The target is a Cro/Cl family transcriptional regulator from Enterobacterales.

Target sequence: MKKFSLAEFVREHGQPKTAEIFGIKQSAISKALRLNRNITIIQQADGTYEGEEVRSFPHRSKSTEGHA

Starting antibody Fv, numbered sequentially along each chain: VH: EVQLVESGAEVKKPGASVKVSCKASGYNFTIYVYHWVRQAPGQRLEWMGWIDLIFNNIKYSQKFQDRVTITRDTSASTAYMELSSLRSEDTAIYYCARFNGVTLVTSDGERREKDIYWGQGTLVTVSS VL: QSALTQPASVSGSPGQSITISCTGTSSNIGGTNSVSWFQQHPGKAPKLMLYDVSKRSSGVSSRFSGSKSGNTASLTISGLQAEDEADYYCSSDTSSFTYVFGGGTKLTVL

A model of the two together, with the target as the first chain:
Amino acid sequence: MKKFSLAEFVREHGQPKTAEIFGIKQSAISKALRLNRNITIIQQADGTYEGEEVRSFPHRSKSTEGHA
Amino acid sequence: EVQLVESGAEVKKPGASVKVSCKASGYNFTIYVYHWVRQAPGQRLEWMGWIDLIFNNIKYSQKFQDRVTITRDTSASTAYMELSSLRSEDTAIYYCARFNGVTLVTSDGERREKDIYWGQGTLVTVSS
Amino acid sequence: QSALTQPASVSGSPGQSITISCTGTSSNIGGTNSVSWFQQHPGKAPKLMLYDVSKRSSGVSSRFSGSKSGNTASLTISGLQAEDEADYYCSSDTSSFTYVFGGGTKLTVL
């Protein structure tokens, strides 16, 4: 079983190819790296990969800070 | 416009080898996983192996691991499956199938749709 | 190692519902949600109908549904139609990073 962080995946392929592999814009890859998002890519038993964001528990969001 | 075109039918004698090609067109060949599956006449589908072109790793079925070799030529956008030491029971249609490379889970928890695209099949006949 | 077990054949009349079972072990169906179902008409390549136990592939009728309990997955086809007559295969990945098909079920629409 192969497991990669987003940064490790991008180190291997570069941002343009990673964006193509994920089917998203390169700017989304660049933003995810800049924001240090915890994205993990895990090889499934059929050889394909699943990418998902792992979040801290409990998760704290700035939108919960409250504004009037 | 996505196409997987396999090589033509082959007739082989016992003890020979066969190499089936699977040529991709209309998309980037190198960002997917490819499976090889065979089906003898009137029989079930049998999985033979997969090749992951994203990180260049391969897994073989235990049944076939001593006789099957899966390779690729990225400059030709082509995957290959070679089966050696052929026997009459190897008479079958050999399929290549493109599985997804990476499936992302969206921020709201939904998976992107999975898809599998099959080649047309290659009949290999092994006879004396 | 061993194939997933399916009944060799099932039959039903137009408009009826039928269910095809697919039994494996804790090393495949029982240990994963990556169960798929394929339809195969004579002389054609298989077509993906369901993936991840119950999700329909693009363009597949809602008459096709799937479920799993323990080591057994099920494909249910409601409102049977003549074009549903085909061979149906289940598949699963395994704990050893291999892939396995069931023995196939011939569906006859009478």
């Amino acid at each position: 079983m192969k497991k990669f962080s987003l940064a490790e995946f991008v180190r291997e392929h570069g941002q343009p190819k990673t964006a193509e592999i994920f089917g998203i814009k390169q700017s989304a890859i660049s933003k995810a790296l800049r924001l240090n998002r915890n994205i993990t890519i895990i090889q499934q038993a059929d050889g394909t990969y699943e990418g998902e964001e792992v979040r801290s528990f409990p998760h704290r969001s700035k939108s919960t800070e409250g504004h009037a | 416009e996505v196409q997987l075109v396999e090589s033509g039918a082959e007739v082989k004698k016992p003890g020979a080898s066969v190499k089936v090609s699977c040529k991709a067109s209309g998309y980037n060949f190198t960002i997917y996983v490819y499976h090889w599956v065979r089906q003898a006449p009137g029989q079930r589908l049998e999985w033979m192996g997969w090749i992951d072109l994203i990180f260049n790793n391969i897994k073989y079925s235990q049944k076939f691991q001593d006789r099957v070799t899966i390779t690729r030529d990225t400059s030709a956008s082509t995957a290959y499956m070679e089966l050696s030491s052929l026997r009459s029971e190897d008479t079958a249609i050999y399929y290549c199938a493109r599985f997804n490379g990476v499936t992302l889970v969206t921020s709201d928890g939904e998976r992107r749709e999975k898809d599998i695209y099959w080649g047309q099949g290659t009949l290999v006949t092994v006879s004396s | 190692q061993s194939a997933l077990t399916q009944p060799a054949s099932v039959s039903g009349s137009p408009g009826q519902s039928i269910t095809i079972s697919c039994t494996g072990t804790s090393s495949n169906i029982g240990g994963t949600n990556s169960v798929s179902w394929f339809q195969q008409h004579p002389g054609k390549a298989p077509k993906l109908m369901l993936y991840d136990v119950s999700k329909r592939s693009s363009g597949v009728s809602s008459r096709f549904s799937g479920s799993k309990s323990g080591n057994t997955a099920s494909l249910t086809i409601s409102g049977l139609q003549a074009e549903d007559e085909a061979d149906y295969y289940c598949s699963s990945d395994t704990s050893s990073f291999t892939y396995v098909f069931g023995g196939g079920t011939k569906l006859t629409v009478l």

All structures and outcomes here come from prediction rather than measurement, and real binding may differ.

## Variant 1

Problem: What does light-chain F97N, in CDR-L3, do to the starting design?

Solution: It is expected to help, and becomes the current lead. Phe97 rests against target Met1, Gln44 and Ala45, whereas Asn97 only grazes Ala45. Light-chain Asp52 also comes near the like-charged target Glu50. Neither change explains the gain, though the aromatic ring seems dispensable.

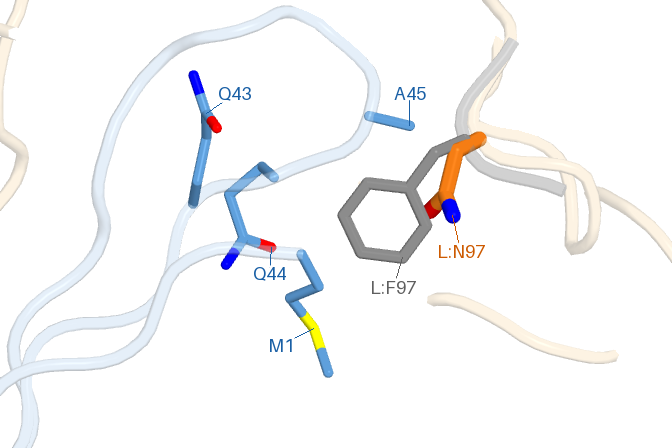
Light-chain F97N beside target Met1, Gln44 and Ala45, with the old side chain gray, the new one orange and target residues blue. The close-ups each come from a single predicted structure, whose polar contacts are dashed; the text goes by what most predictions agree on, which may be fewer bonds.

## Variant 2

Problem: How does heavy-chain I54L, in CDR-H2, fare?

Solution: It is predicted to be severely damaging. Ile54 nestles against target His13, Ile21 and Tyr49, but with leucine the complex cannot be modelled confidently. These side chains are isomers, so the site probably demands a particular shape as well as hydrophobicity.

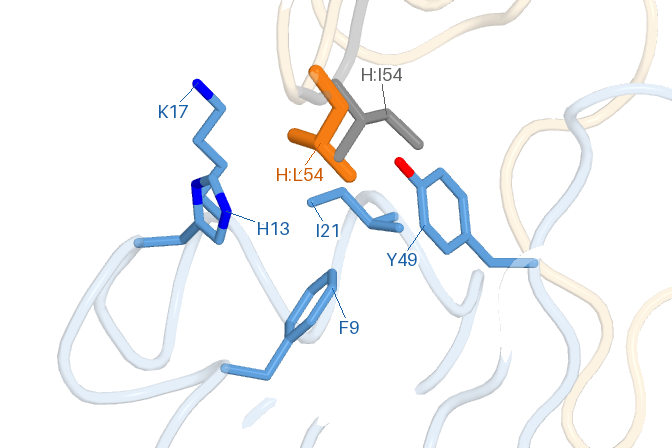
Heavy-chain I54L with target His13, Ile21 and Tyr49.

## Variant 3

Problem: What follows from heavy-chain V33T/V102W, in CDR-H1 and CDR-H3?

Solution: The pair badly underperforms in silico. Thr33 keeps target Gly47 but loses Thr48, while Trp102 keeps target Phe22 and Tyr49 but loses Ile21. Heavy-chain Asn57 also loses its hydrogen bond to target Gln43. Tryptophan may be too bulky here, though either substitution could be responsible.

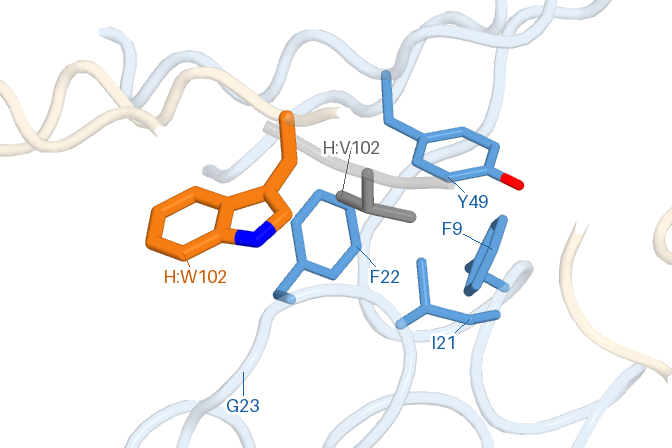
Heavy-chain V102W with target Ile21, Phe22 and Tyr49.

## Variant 4

Problem: How does CDR-H3 respond to heavy-chain T103L/R112W?

Solution: This combination is expected to hurt. Leu103 preserves the backbone hydrogen bonds to target Tyr49 and Gly51, and Trp112 extends arginine's contact with target Phe22 to Gly23 and Ile24. Heavy-chain Ser107, however, stops packing against target Arg55. The added hydrophobic contact apparently fails to repay the loss of that packing or of the polar side chains.

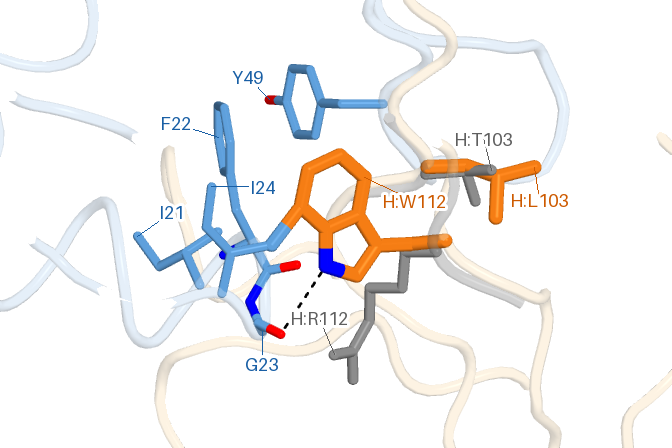
Heavy-chain T103L/R112W with target Phe22, Gly23, Ile24 and Tyr49.

## Variant 5

Problem: What about heavy-chain G101Y/S107N, also in CDR-H3?

Solution: A large setback is predicted. Tyr101 contacts target Ile21, Phe22, Thr48 and Tyr49, but heavy-chain positions 101 and 103 both lose their backbone hydrogen bonds to Tyr49. Asn107 gives up serine's hydrogen bonds to target Glu53 and Arg55 and merely brushes Arg37 and Arg60. Together, the larger side chains seem to pry the loop off the target strand.

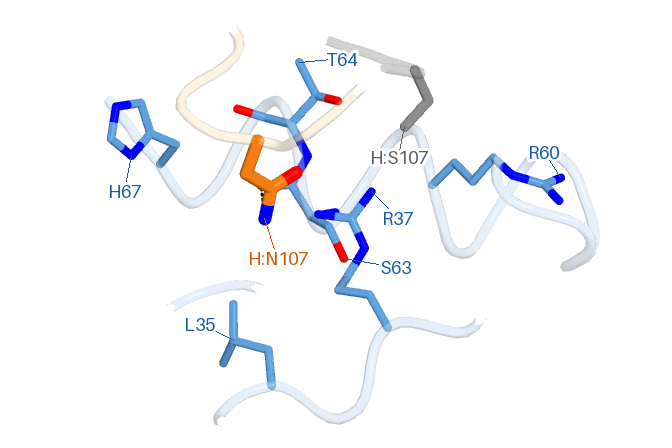
Heavy-chain S107N near target Arg37 and Arg60, with the old binder laid onto the new pose.

## Variant 6

Problem: Where does heavy-chain V102P/V105K, in the same loop, leave the design?

Solution: It outperforms the current lead in silico and replaces it. Pro102 retains valine's packing against target Ile21, Phe22 and Tyr49. Lys105 keeps the backbone bond to target Gly51 but not to Glu53, and heavy-chain Gly101 loses its bond to target Tyr49. These contacts do not explain the gain. Proline may stiffen the loop, or lysine may suit the acidic strand.

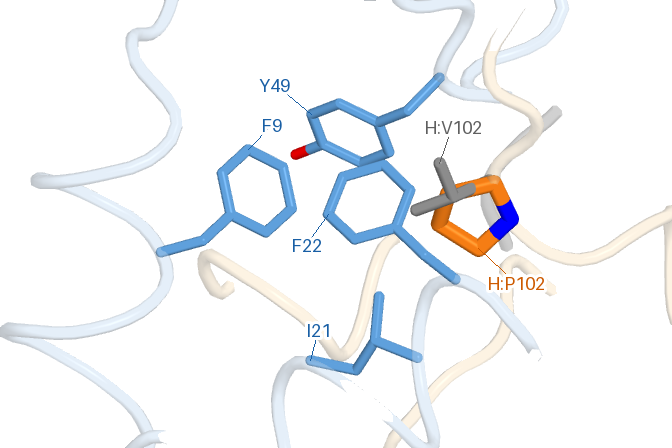
Heavy-chain V102P with target Ile21, Phe22 and Tyr49.

## Variant 7

Problem: What is the effect of heavy-chain N57E, in CDR-H2?

Solution: It is expected to hurt greatly. Glu57 exchanges asparagine's hydrogen bond to target Gln43 for a salt bridge to target Lys2. Heavy-chain Ile54 also loses its backbone bond to target His13. The neutral amide may position this loop in a way the charge pair cannot.

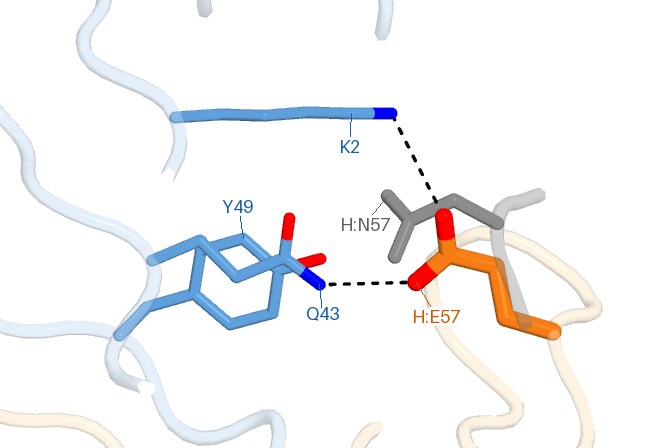
Heavy-chain N57E with target Lys2, Gln43 and Tyr49.

## Variant 8

Problem: How do heavy-chain R112H (CDR-H3) and light-chain D93F (CDR-L3) perform together?

Solution: They are predicted to be highly damaging, and no reliable pose emerges. In the current lead, Arg112 hydrogen-bonds to the backbone of target Glu20 and Ile21, while Asp93 touches target Ala45 near the like-charged Asp46. Histidine may be too short, or phenylalanine too large.

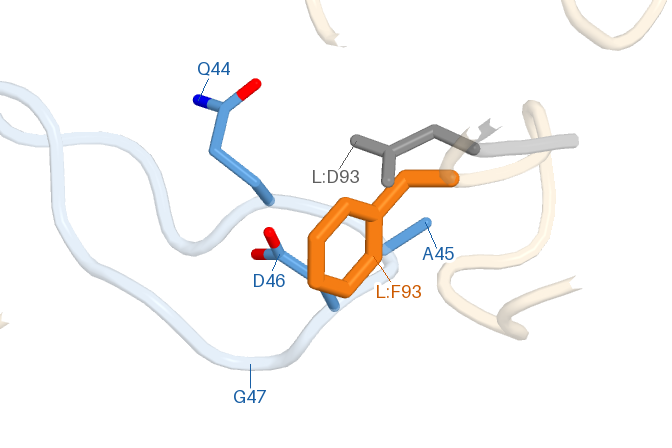
Light-chain D93F near target Ala45 and Asp46, with the variant laid onto the earlier design's pose.

## Variant 9

Problem: What happens with heavy-chain I54V?

Solution: This variant underperforms in silico. Val54 keeps target Phe9, Tyr49 and the backbone bond to His13, and now packs against His13, but it no longer reaches Ile21. Being one carbon shorter, it probably underfills the site.

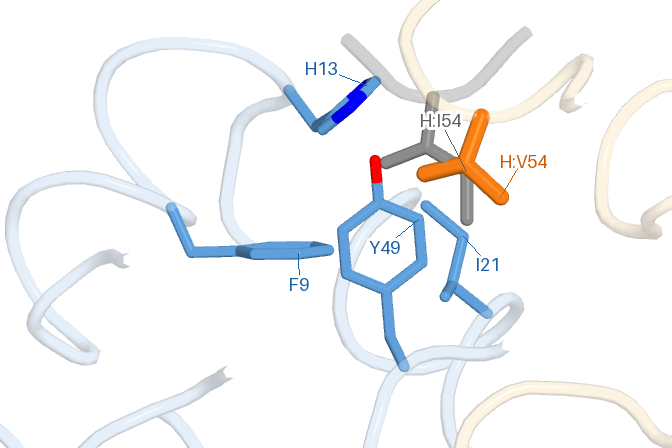
Heavy-chain I54V with target Phe9, His13, Ile21 and Tyr49.

## Variant 10

Problem: And if heavy-chain I54V comes with light-chain D93P?

Solution: The pair is expected to hurt severely. Val54 now touches only target Tyr49. Pro93 removes a like-charge pairing and contacts target Ala45 and Asp46, but heavy-chain His35 and Phe99 lose their packing on Asp46, and Trp50 its bond to the Ala45 backbone. Since I54V alone costs less, proline likely adds damage by disturbing the grip on this target loop.

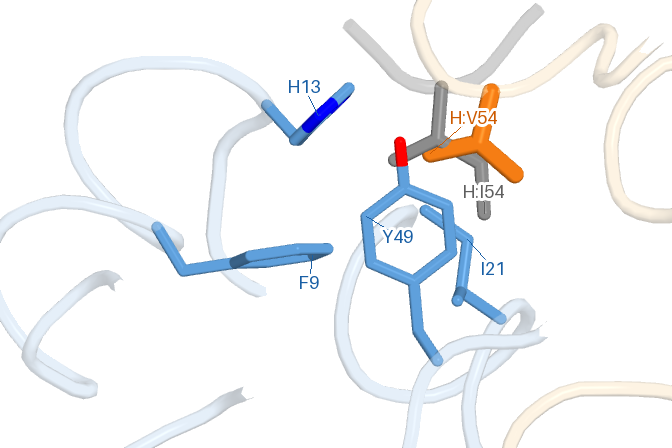
Heavy-chain I54V in this variant, with target Phe9, His13, Ile21 and Tyr49.

## Variant 11

Problem: What does heavy-chain T30Q do in CDR-H1?

Solution: The substitution is predicted to be damaging. Thr30 hydrogen-bonds to Lys17 on a target helix, whereas Gln30 makes no lasting contact. The longer, more flexible side chain is probably harder to hold in place.

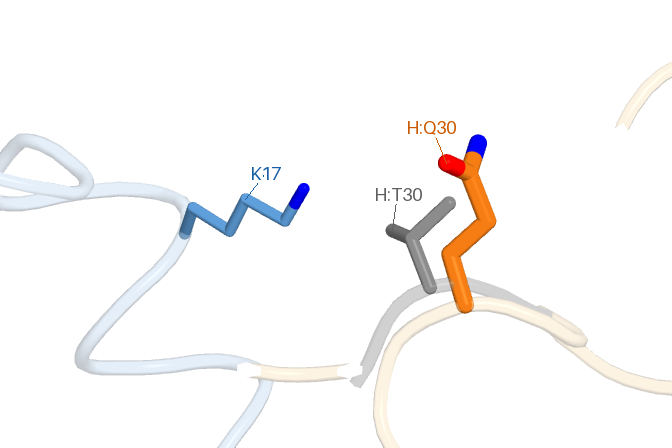
Heavy-chain T30Q with target Lys17.

## Variant 12

Problem: How does heavy-chain F99W/T103S, in CDR-H3, compare with the current lead?

Solution: It is predicted to be advantageous and is carried forward. Trp99 keeps phenylalanine's packing on target Asp46 and Thr48 and adds a hydrogen bond to Asp46, as its ring NH allows. Ser103 keeps the backbone bonds to target Tyr49 and Gly51 and adds a hydrogen bond to Glu50. Both plausibly contribute by offering donors to acidic residues, but neither is tested alone.

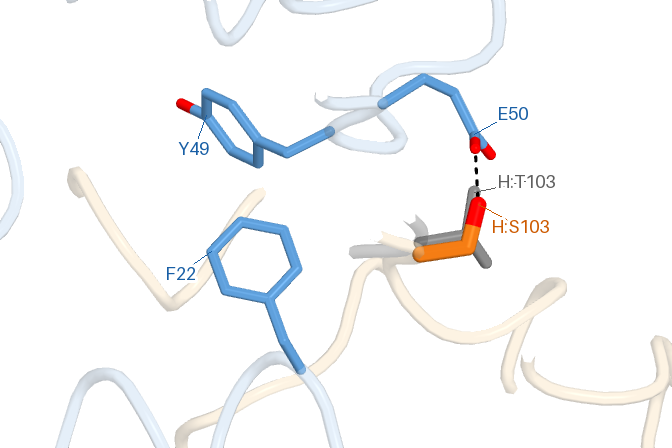
Heavy-chain T103S with target Phe22, Tyr49 and Glu50.

## Variant 13

Problem: What comes of heavy-chain I54H/S103N?

Solution: It underperforms drastically in silico, with no dependable model of the complex. His54 brings a polar ring to where isoleucine meets target His13, Ile21 and Tyr49. Asn103 replaces the small serine that bonds to target Glu50. Position 54's earlier sensitivity makes histidine a suspect, without clearing asparagine.

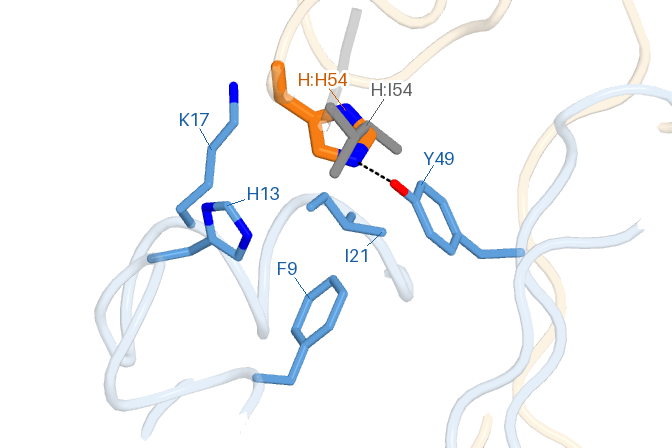
Heavy-chain I54H with target His13, Ile21 and Tyr49.

## Variant 14

Problem: How does heavy-chain L104D, in CDR-H3, turn out?

Solution: It is expected to hurt badly, and the binder's placement becomes uncertain. Leu104 lies against target Phe22 and Gly51. Aspartate would put a charge on that nonpolar patch, beside an already acidic strand, which likely explains the result.

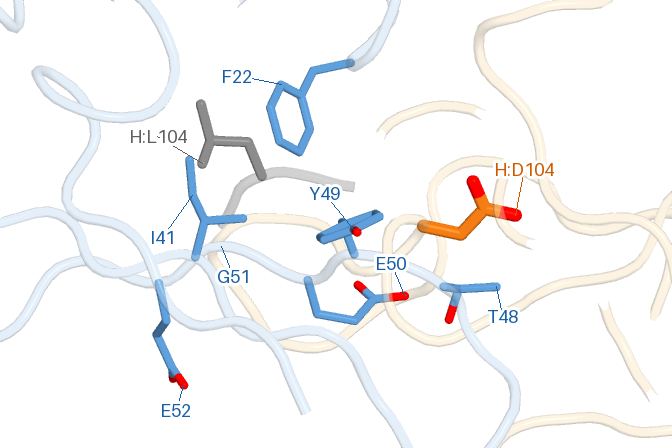
Heavy-chain L104D near target Phe22, Glu50, Gly51 and Glu52, with the variant laid onto the earlier design's pose.

## Variant 15

Problem: What is the effect of heavy-chain I54V/K105V?

Solution: The variant underperforms the current lead in silico. Val54 again loses target Ile21, and heavy-chain Phe55 and Asn57 lose contact with target Lys2. Val105 makes the same backbone bonds to target Gly51 and Glu53 as lysine does in this lead. Because I54V alone is already unfavorable, the role of position 105 remains unresolved.

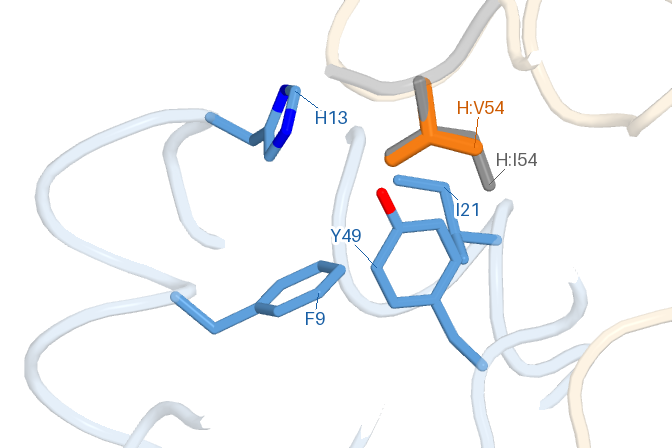
Heavy-chain I54V with target Phe9, His13, Ile21 and Tyr49.

## What the target wants

The best design is variant 12, carrying light-chain F97N and heavy-chain F99W/V102P/T103S/V105K. It far outperforms the start in silico, with a confidently modelled interface.

Final sequence: VH: EVQLVESGAEVKKPGASVKVSCKASGYNFTIYVYHWVRQAPGQRLEWMGWIDLIFNNIKYSQKFQDRVTITRDTSASTAYMELSSLRSEDTAIYYCARWNGPSLKTSDGERREKDIYWGQGTLVTVSS VL: QSALTQPASVSGSPGQSITISCTGTSSNIGGTNSVSWFQQHPGKAPKLMLYDVSKRSSGVSSRFSGSKSGNTASLTISGLQAEDEADYYCSSDTSSNTYVFGGGTKLTVL

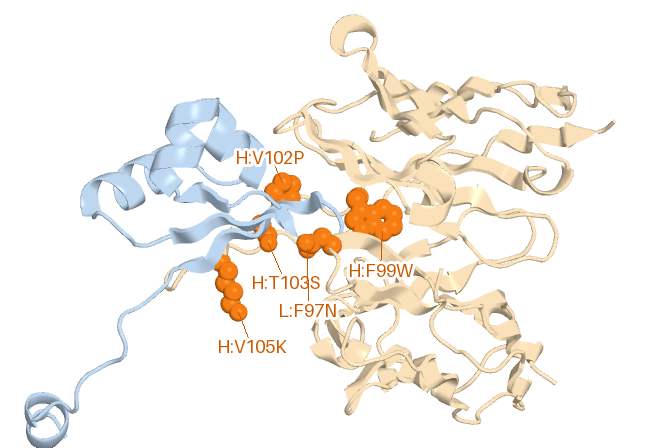
The whole final complex, with the target pale blue, the binder pale orange and side chains that differ from the start as orange spheres.

The predictions favor closely fitting nonpolar side chains around target Ile21, Phe22 and Tyr49: heavy-chain Ile54, Leu104 and a compact residue such as Pro102. They also favor pairing the backbone of heavy-chain positions 103 and 105 with the target strand from Tyr49 to Glu53.

Around this core, the preferred design uses hydrogen-bond donors. Heavy-chain His35 and Trp99 meet target Asp46, Ser103 meets Glu50, Ser107 meets Glu53, and Asn57 meets Gln43. Heavy-chain Thr30 is preferred to glutamine, and light-chain position 97 needs no aromatic ring.

The predictions argue against reshaping heavy-chain Ile54, putting an acid at heavy-chain 57 or 104, or adding proline at light-chain 93. Bulky residues at heavy-chain 101 to 103 also look risky, although they are tested only alongside other substitutions.